# Reading the interface between a minibinder and acetolactate synthase

The target is acetolactate synthase from Pseudomonas, possibly a single domain of it: MRYLIRAEIDADILCRLLNQFALQGHVPAEVESSRREDWLDIALRVNTLPRYRAEVIAQRMRGMVSVCSVDLHVQGAETVLSAT

The starting design is a 93-residue minibinder: MSEQEEIEEIFEESSQYVLDFIPEIYRRRGIEGVVQKFELLAGFAVRFLEEEHLEGFYREFRRRIARFPPELARRVEEAYRRYRRLAEEKAAQ

This is the structural model for those sequences.
């Protein structure tokens, strides 16, 4: 699963996003932050989270003042099912 | 608790946060930022919830922005009409 997030440039935003997973006892497998001229593009990969819980976390992010958009891509679940 | 019940609860929680922080969003990103937040939550409501949630969210949002420039209310109403139309089209299928 991957979160693709666009956010304002804010000193705390990455920490606040990661805190959403820490509250659930999860650590993202990959964290990537890319600064653009006026915003941040953030990519988070999470391997062990049920899909609907991932949507709940995405919606909490959408409520944050600094967050402009959140796209959630559920890639691993169907790939795993296909491989077996 | 069912997935639908949890989705309803998170919508109420996230929408309450957005409503409470409209003044801060406005200060940081102006009218465009507030409209964008309305659209993000409206899109979620259309995809996952019954029409009453979108209508209730819009009503409260309008109340909270009443003292801001009138252009904000016009932009939010335009967005609401788009998302309401999408919700009606979905229900007709």
């Amino acid at each position: 699963m991957r979160y693709l997030i666009r956010a304002e440039i804010d000193a705390d935003i990455l920490c606040r996003l990661l805190n959403q997973f820490a509250l659930q006892g999860h650590v993202p497998a990959e964290v990537e932050s890319s600064r653009r001229e006026d915003w941040l593009d953030i990519a988070l990969r999470v391997n062990t989270l049920p899909r609907y819980r991932a949507e709940v976390i995405a919606q909490r992010m959408r409520g944050m003042v600094s967050v402009c958009s959140v796209d959630l891509h559920v890639q691993g679940a169907e790939t795993v099912l296909s491989a077996t | 608790m069912s997935e639908q019940e949890e989705i309803e609860e998170i919508f109420e929680e996230s929408s309450q946060y957005v409503l409470d922080f409209i003044p801060e969003i406005y200060r940081r990103r102006g009218i465009e930022g507030v409209v964008q937040k309305f659209e993000l939550l409206a899109g979620f409501a259309v995809r996952f919830l019954e029409e009453e949630h979108l209508e209730g969210f819009y009503r409260e949002f309008r109340r909270r922005i009443a003292r801001f420039p009138p252009e904000l209310a016009r932009r939010v109403e335009e967005a609401y009409r788009r998302y309401r139309r999408l919700a009606e089209e979905k229900a007709a299928q």

The site includes a target helix running through Tyr52, Val56, Gln59 and Gly63, the following loop around Val65, a strand carrying Cys68 and Ser69, and the acidic loop residues Glu8 and Asp10. The binder's first helix lies along the target helix and reaches both loops, while its second helix meets the strand and the region around target Gln59 and Arg62. All structures and binding outcomes here are computed, not measured.

Each candidate carries one or more binder mutations and is compared with the parent sequence, the best design up to that point.

## Beside the Val65 loop

Does the candidate with asparagine in place of Phe21 bind the target less well than the parent sequence?

Result: No, it is predicted to bind far better, and it becomes the parent. Both side chains rest against target Val65 from the first helix, and binder Gln36 loses its contact with target Cys68. A small polar amide may suit this spot better than a bulky ring, but the contacts do not explain so large a gain.

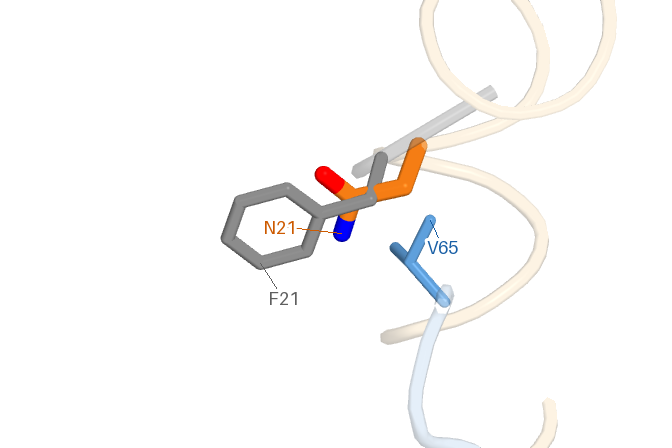
Asparagine in place of Phe21 beside target Val65, with the old side chain gray, the new one orange and the target blue. Only one of the repeated predictions is pictured each time, with dashes for its possible hydrogen bonds; the text counts only contacts that most of the models share.

## Along the target helix

Will the target be bound less tightly with phenylalanine in place of Glu3?

Result: Yes, far less tightly in the prediction, so the parent stays. Near the start of the first helix, either residue lies against target Tyr52, and binder Gln36 regains target Cys68. Pairing aromatic rings can look attractive, yet it does not help here, and the contacts leave the loss unexplained.

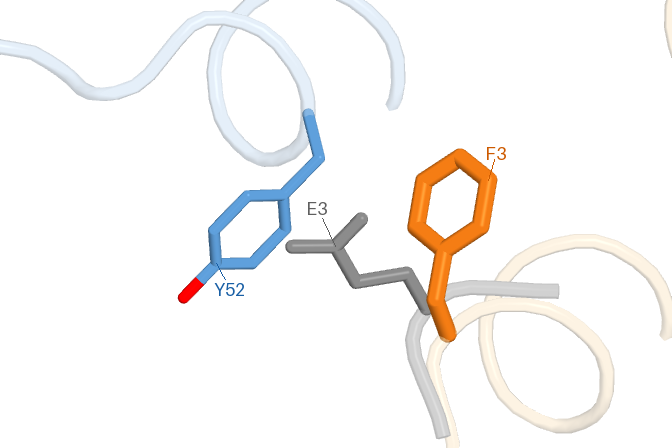
Phenylalanine in place of Glu3, with target Tyr52.

How should the candidate with glutamine in place of Glu3 rank against the parent sequence?

Result: Level with it in predicted binding, and the mutation is not kept. Glutamine has glutamate's shape without its charge and still touches target Tyr52, so the negative charge appears dispensable.

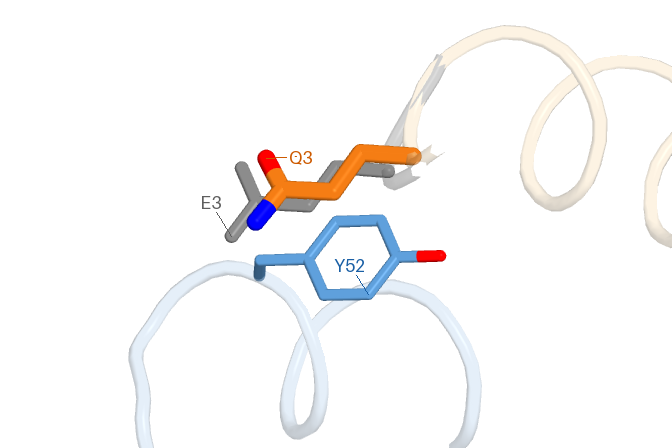
Glutamine in place of Glu3, with target Tyr52.

Could glutamate in place of Val18 weaken the interaction?

Result: Yes, it is expected to weaken it greatly, and valine stays. In the starting complex, this first-helix valine sits against target Gly63, whereas the candidate cannot be placed reliably on the target. Glycine lets a neighbor approach the backbone closely, and burying a longer, charged group there is probably costly.

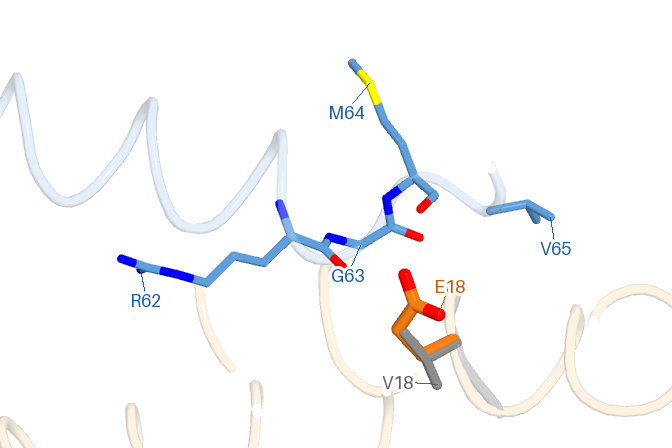
Glutamate in place of Val18, overlaid on the parent's pose, with target Arg62, Gly63, Met64 and Val65.

Is the candidate with tyrosine in place of Ile7 better, worse or the same for binding?

Result: Better, by prediction, and it becomes the parent. Isoleucine only grazes target Tyr52, Glu55 and Val56, while tyrosine reaches from the first helix to settle against them. The larger ring plausibly fills spare room, with a hydroxyl that suits a partly polar surface.

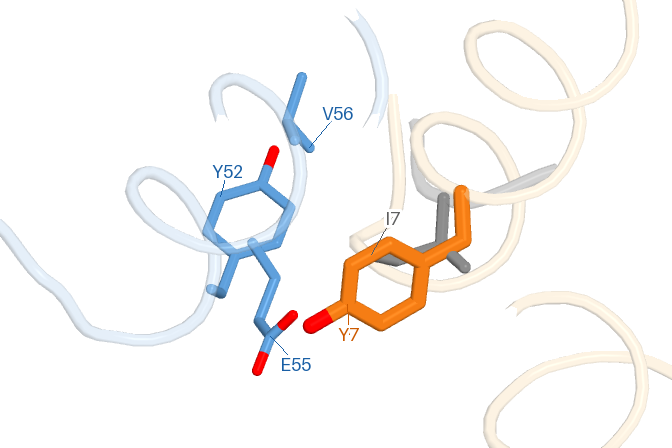
Tyrosine in place of Ile7, with target Tyr52, Glu55 and Val56.

Does the candidate with arginine in place of Glu3 bind less well than the parent sequence?

Result: No, it is modelled to bind about as well, and the parent is unchanged. The contact with target Tyr52 survives the charge reversal. Together with glutamine and phenylalanine, this suggests that position 3 prefers a flexible polar side chain of any charge.

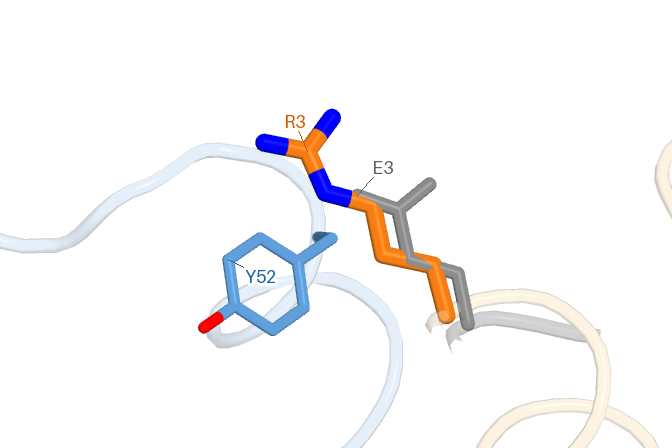
Arginine in place of Glu3, with target Tyr52.

## The acidic loop and the surface around Gln59

Will the target be held less tightly with isoleucine in place of Arg29?

Result: Yes, predicted binding is far weaker, and arginine stays. In the starting complex, this arginine late in the first helix touches target Glu8 and Cys68, forms a salt bridge with Glu8 and hydrogen bonds to the backbone of target Val65. The candidate has no dependable binding arrangement, probably because a short hydrocarbon supplies neither charge nor hydrogen bonds.

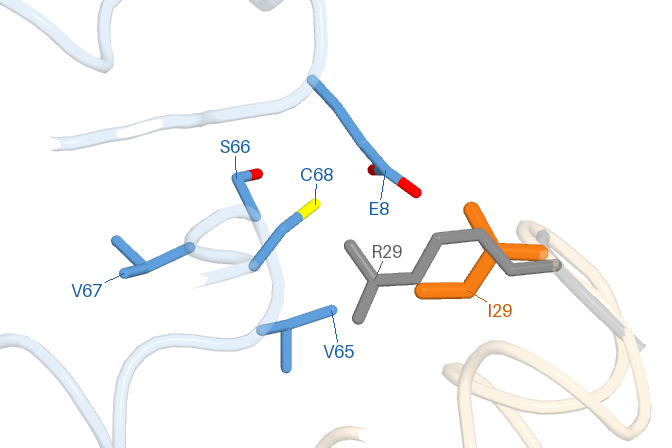
Isoleucine in place of Arg29, overlaid on the parent's pose, with target Glu8 and Val65 through Cys68.

Where should the candidate with alanine in place of Ile10 rank?

Result: Level with the parent in computed binding, so it is not adopted. From the first helix, isoleucine meets target Val56, Gln59 and Arg60. Alanine gives up Arg60 but keeps the others, which suggests that the extra bulk adds little.

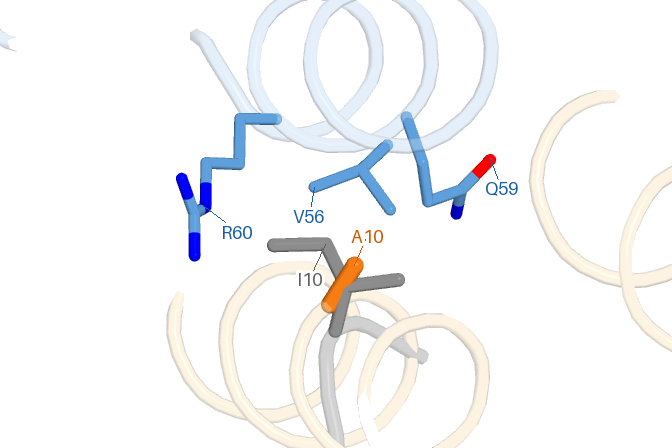
Alanine in place of Ile10, with target Val56, Gln59 and Arg60.

Could glutamate in place of Leu41 weaken the interaction?

Result: Unlikely; predicted binding stays similar, and the parent stands. On the second helix, leucine's contact with target Arg62 gives way to a hydrogen bond to target Gln59, and binder Gln36 gains a hydrogen bond to the backbone of target Cys68. New hydrogen bonds need not bring a net gain, since polar groups must shed water to make them.

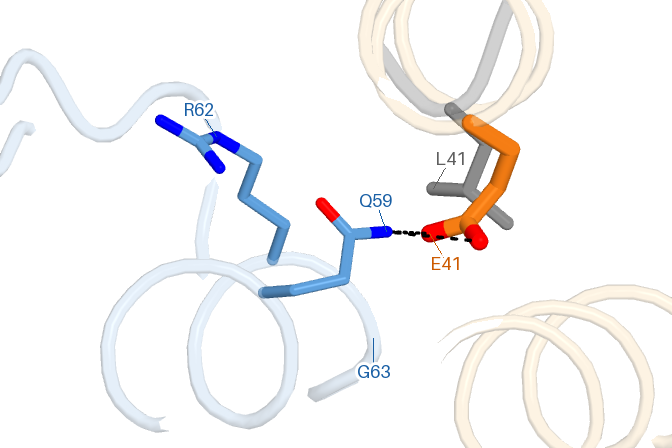
Glutamate in place of Leu41, with target Gln59, Arg62 and Gly63.

Is binding better, worse or the same with tyrosine in place of Arg28?

Result: Far worse, as predicted, so arginine is retained. This first-helix arginine lies against target Glu8 and Val65, with a salt bridge to Glu8 and a hydrogen bond to target Ser66. With tyrosine, the binder's placement becomes uncertain. Tyrosine can also pack and hydrogen bond, so the missing charge or flexibility is a likely cause.

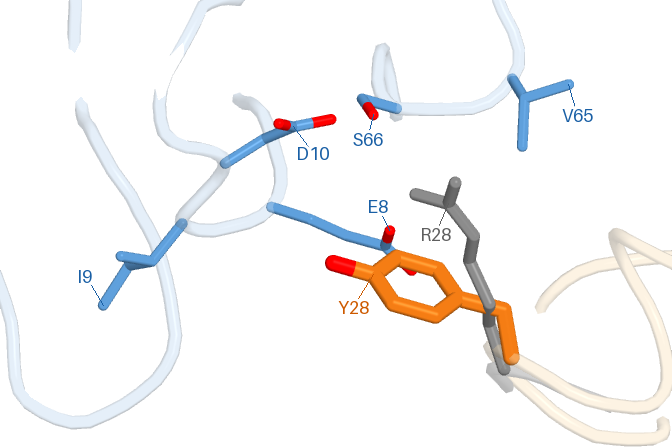
Tyrosine in place of Arg28, overlaid on the parent's pose, with target Glu8, Ile9, Asp10, Val65 and Ser66.

## Across the binder's helical face

Does a candidate bind less well with leucine in place of Tyr7, alanine in place of Ser14, serine in place of Asn21 and aspartate in place of Glu50?

Result: Yes, it is predicted to bind far less well, and none of these mutations is kept. In the parent, Tyr7 covers target Tyr52, Glu55 and Val56, Ser14 hydrogen bonds to target Gln59, and Asn21 touches target Val65. Binder Glu50, in a loop, has no lasting contact. No trustworthy complex emerges for the candidate. Losing the ring or the Ser14 hydroxyl could matter, but no single mutation can be blamed.

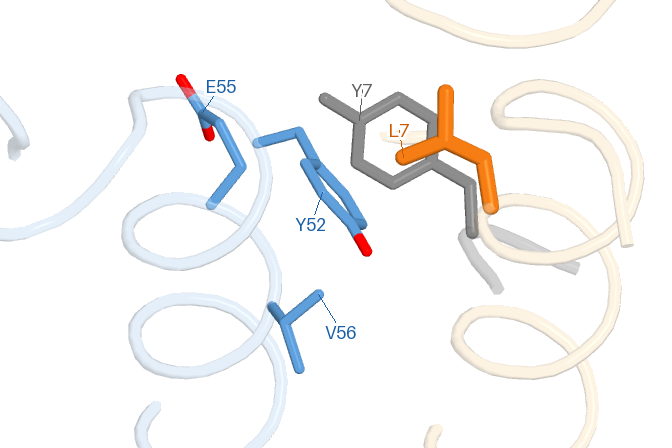
Leucine in place of Tyr7, with target Tyr52, Glu55 and Val56.

Will the target be bound less tightly with phenylalanine in place of Tyr17?

Result: No, about equally tightly in the model, and the parent stays. Either ring leans from the first helix onto target Gly63, so the hydroxyl seems to contribute little.

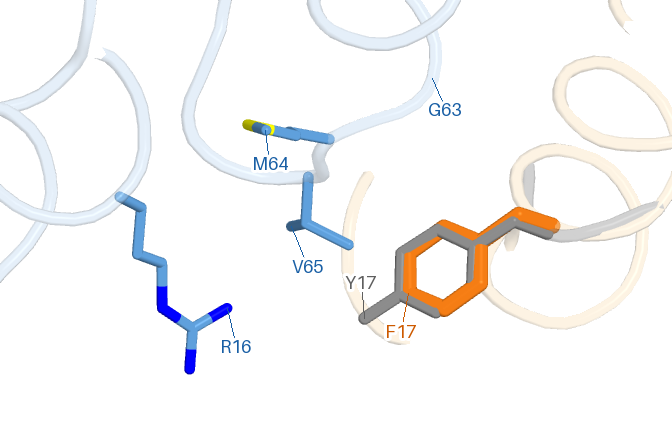
Phenylalanine in place of Tyr17, with target Arg16, Gly63, Met64 and Val65.

How should the candidate with methionine in place of Glu6 rank against the parent sequence?

Result: Level in predicted binding, and it is set aside. Early in the first helix, a salt bridge to target Arg53 is exchanged for packing against target Tyr52 and Val56. The nonpolar contact may make up for the lost charge pair.

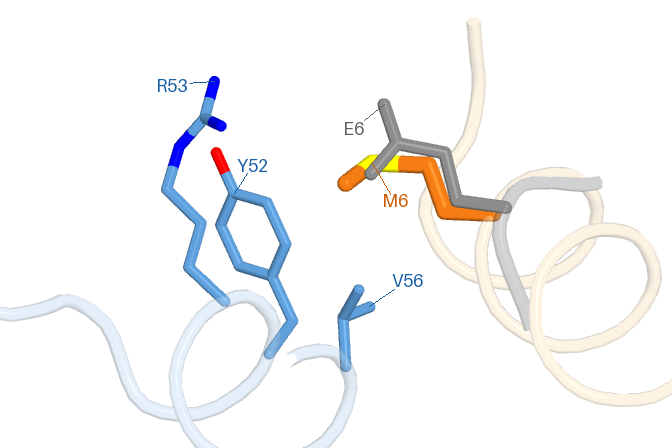
Methionine in place of Glu6, with target Tyr52, Arg53 and Val56.

Could arginine in place of Glu6 weaken the interaction?

Result: Unlikely; binding is expected to stay similar, and glutamate remains. Arginine also gives up the salt bridge to target Arg53 and lies against target Tyr52. With acidic, neutral and basic residues all tolerated, that bridge is probably not essential.

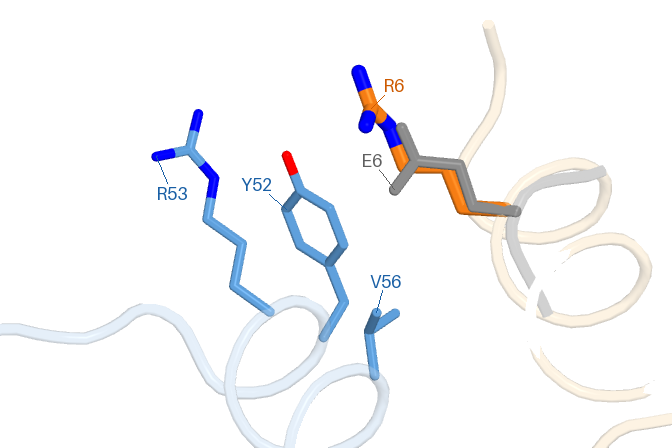
Arginine in place of Glu6, with target Tyr52, Arg53 and Val56.

Is binding better, worse or the same with arginine in place of Glu3, alanine in place of Ile10, asparagine in place of Tyr17 and valine in place of Leu41?

Result: Better in the prediction, and all four mutations pass into the parent. Binder Arg3 keeps target Tyr52, Asn17 keeps target Gly63, and Ala10 keeps target Val56 and Gln59 but not Arg60. Where Leu41 rests on target Arg62, valine only brushes target Gln59, and binder Tyr7 loses target Glu55. These contacts do not account for the gain. The mutations at 3 and 10 are each neutral alone and the other two are untested alone, so the credit belongs to the set.

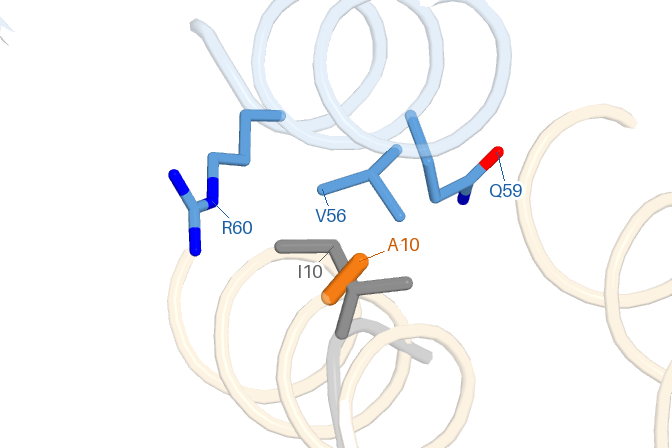
Alanine in place of Ile10 in the combined candidate, with target Val56, Gln59 and Arg60.

## Against the target strand

Does the candidate with phenylalanine in place of Leu40 bind less well than the parent sequence?

Result: No, it is predicted to bind about as well, and leucine stays. From the second helix, the ring keeps leucine's contacts with target Arg62 and Ser69 and adds Cys68. Meanwhile, binder Asn17, Gln36 and Lys37 stop packing against target Gly63, Cys68 and Val65, respectively. The local gain may be offset by those losses.

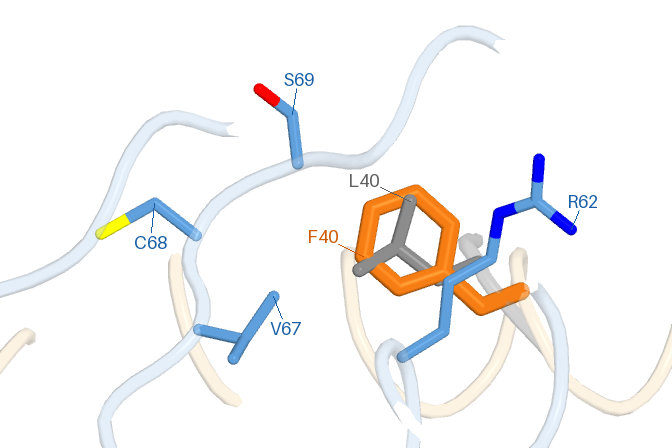
Phenylalanine in place of Leu40, with target Arg62, Val67, Cys68 and Ser69.

## The whole interface

The best design overall carries Arg3, Tyr7, Ala10, Asn17, Asn21 and Val41, and it is predicted to bind far better than the start, with a confidently modelled interface.

Its sequence is: MSRQEEYEEAFEESSQNVLDNIPEIYRRRGIEGVVQKFELVAGFAVRFLEEEHLEGFYREFRRRIARFPPELARRVEEAYRRYRRLAEEKAAQ

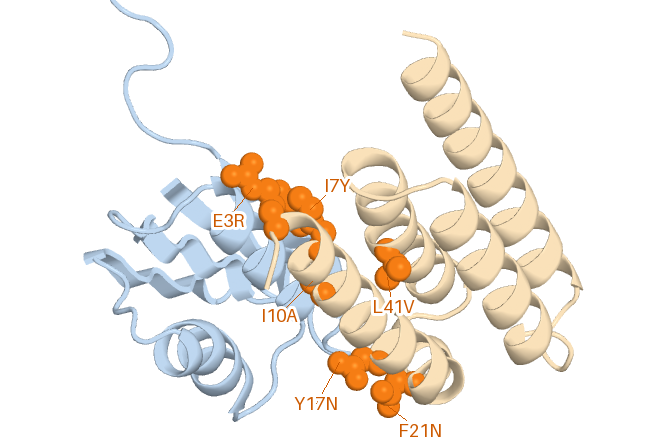
The final complex, with the target pale blue, the binder pale orange and the side chains that differ from the start as orange spheres.

What does this target want from a binder? The predictions favor arginines at binder positions 28 and 29 facing the acidic loop, a compact nonpolar residue at 18, tyrosine at 7 against target Tyr52 and Val56, and asparagine over phenylalanine at 21. The modelled interface also uses binder Ser14 and Phe44 at target Gln59, and binder Lys37 bonding to the backbone of target Arg62, Met64 and Val67, though no candidate tests these individually.

Binder positions 6, 10, 17, 40 and 41 accept the alternatives tried, and position 3 accepts flexible polar residues of any charge. Smaller residues at 10, 17 and 41 are favored as a group together with Arg3. The predictions argue against phenylalanine at 3, glutamate at 18, tyrosine at 28, isoleucine at 29, and the combination of Leu7, Ala14, Ser21 and Asp50.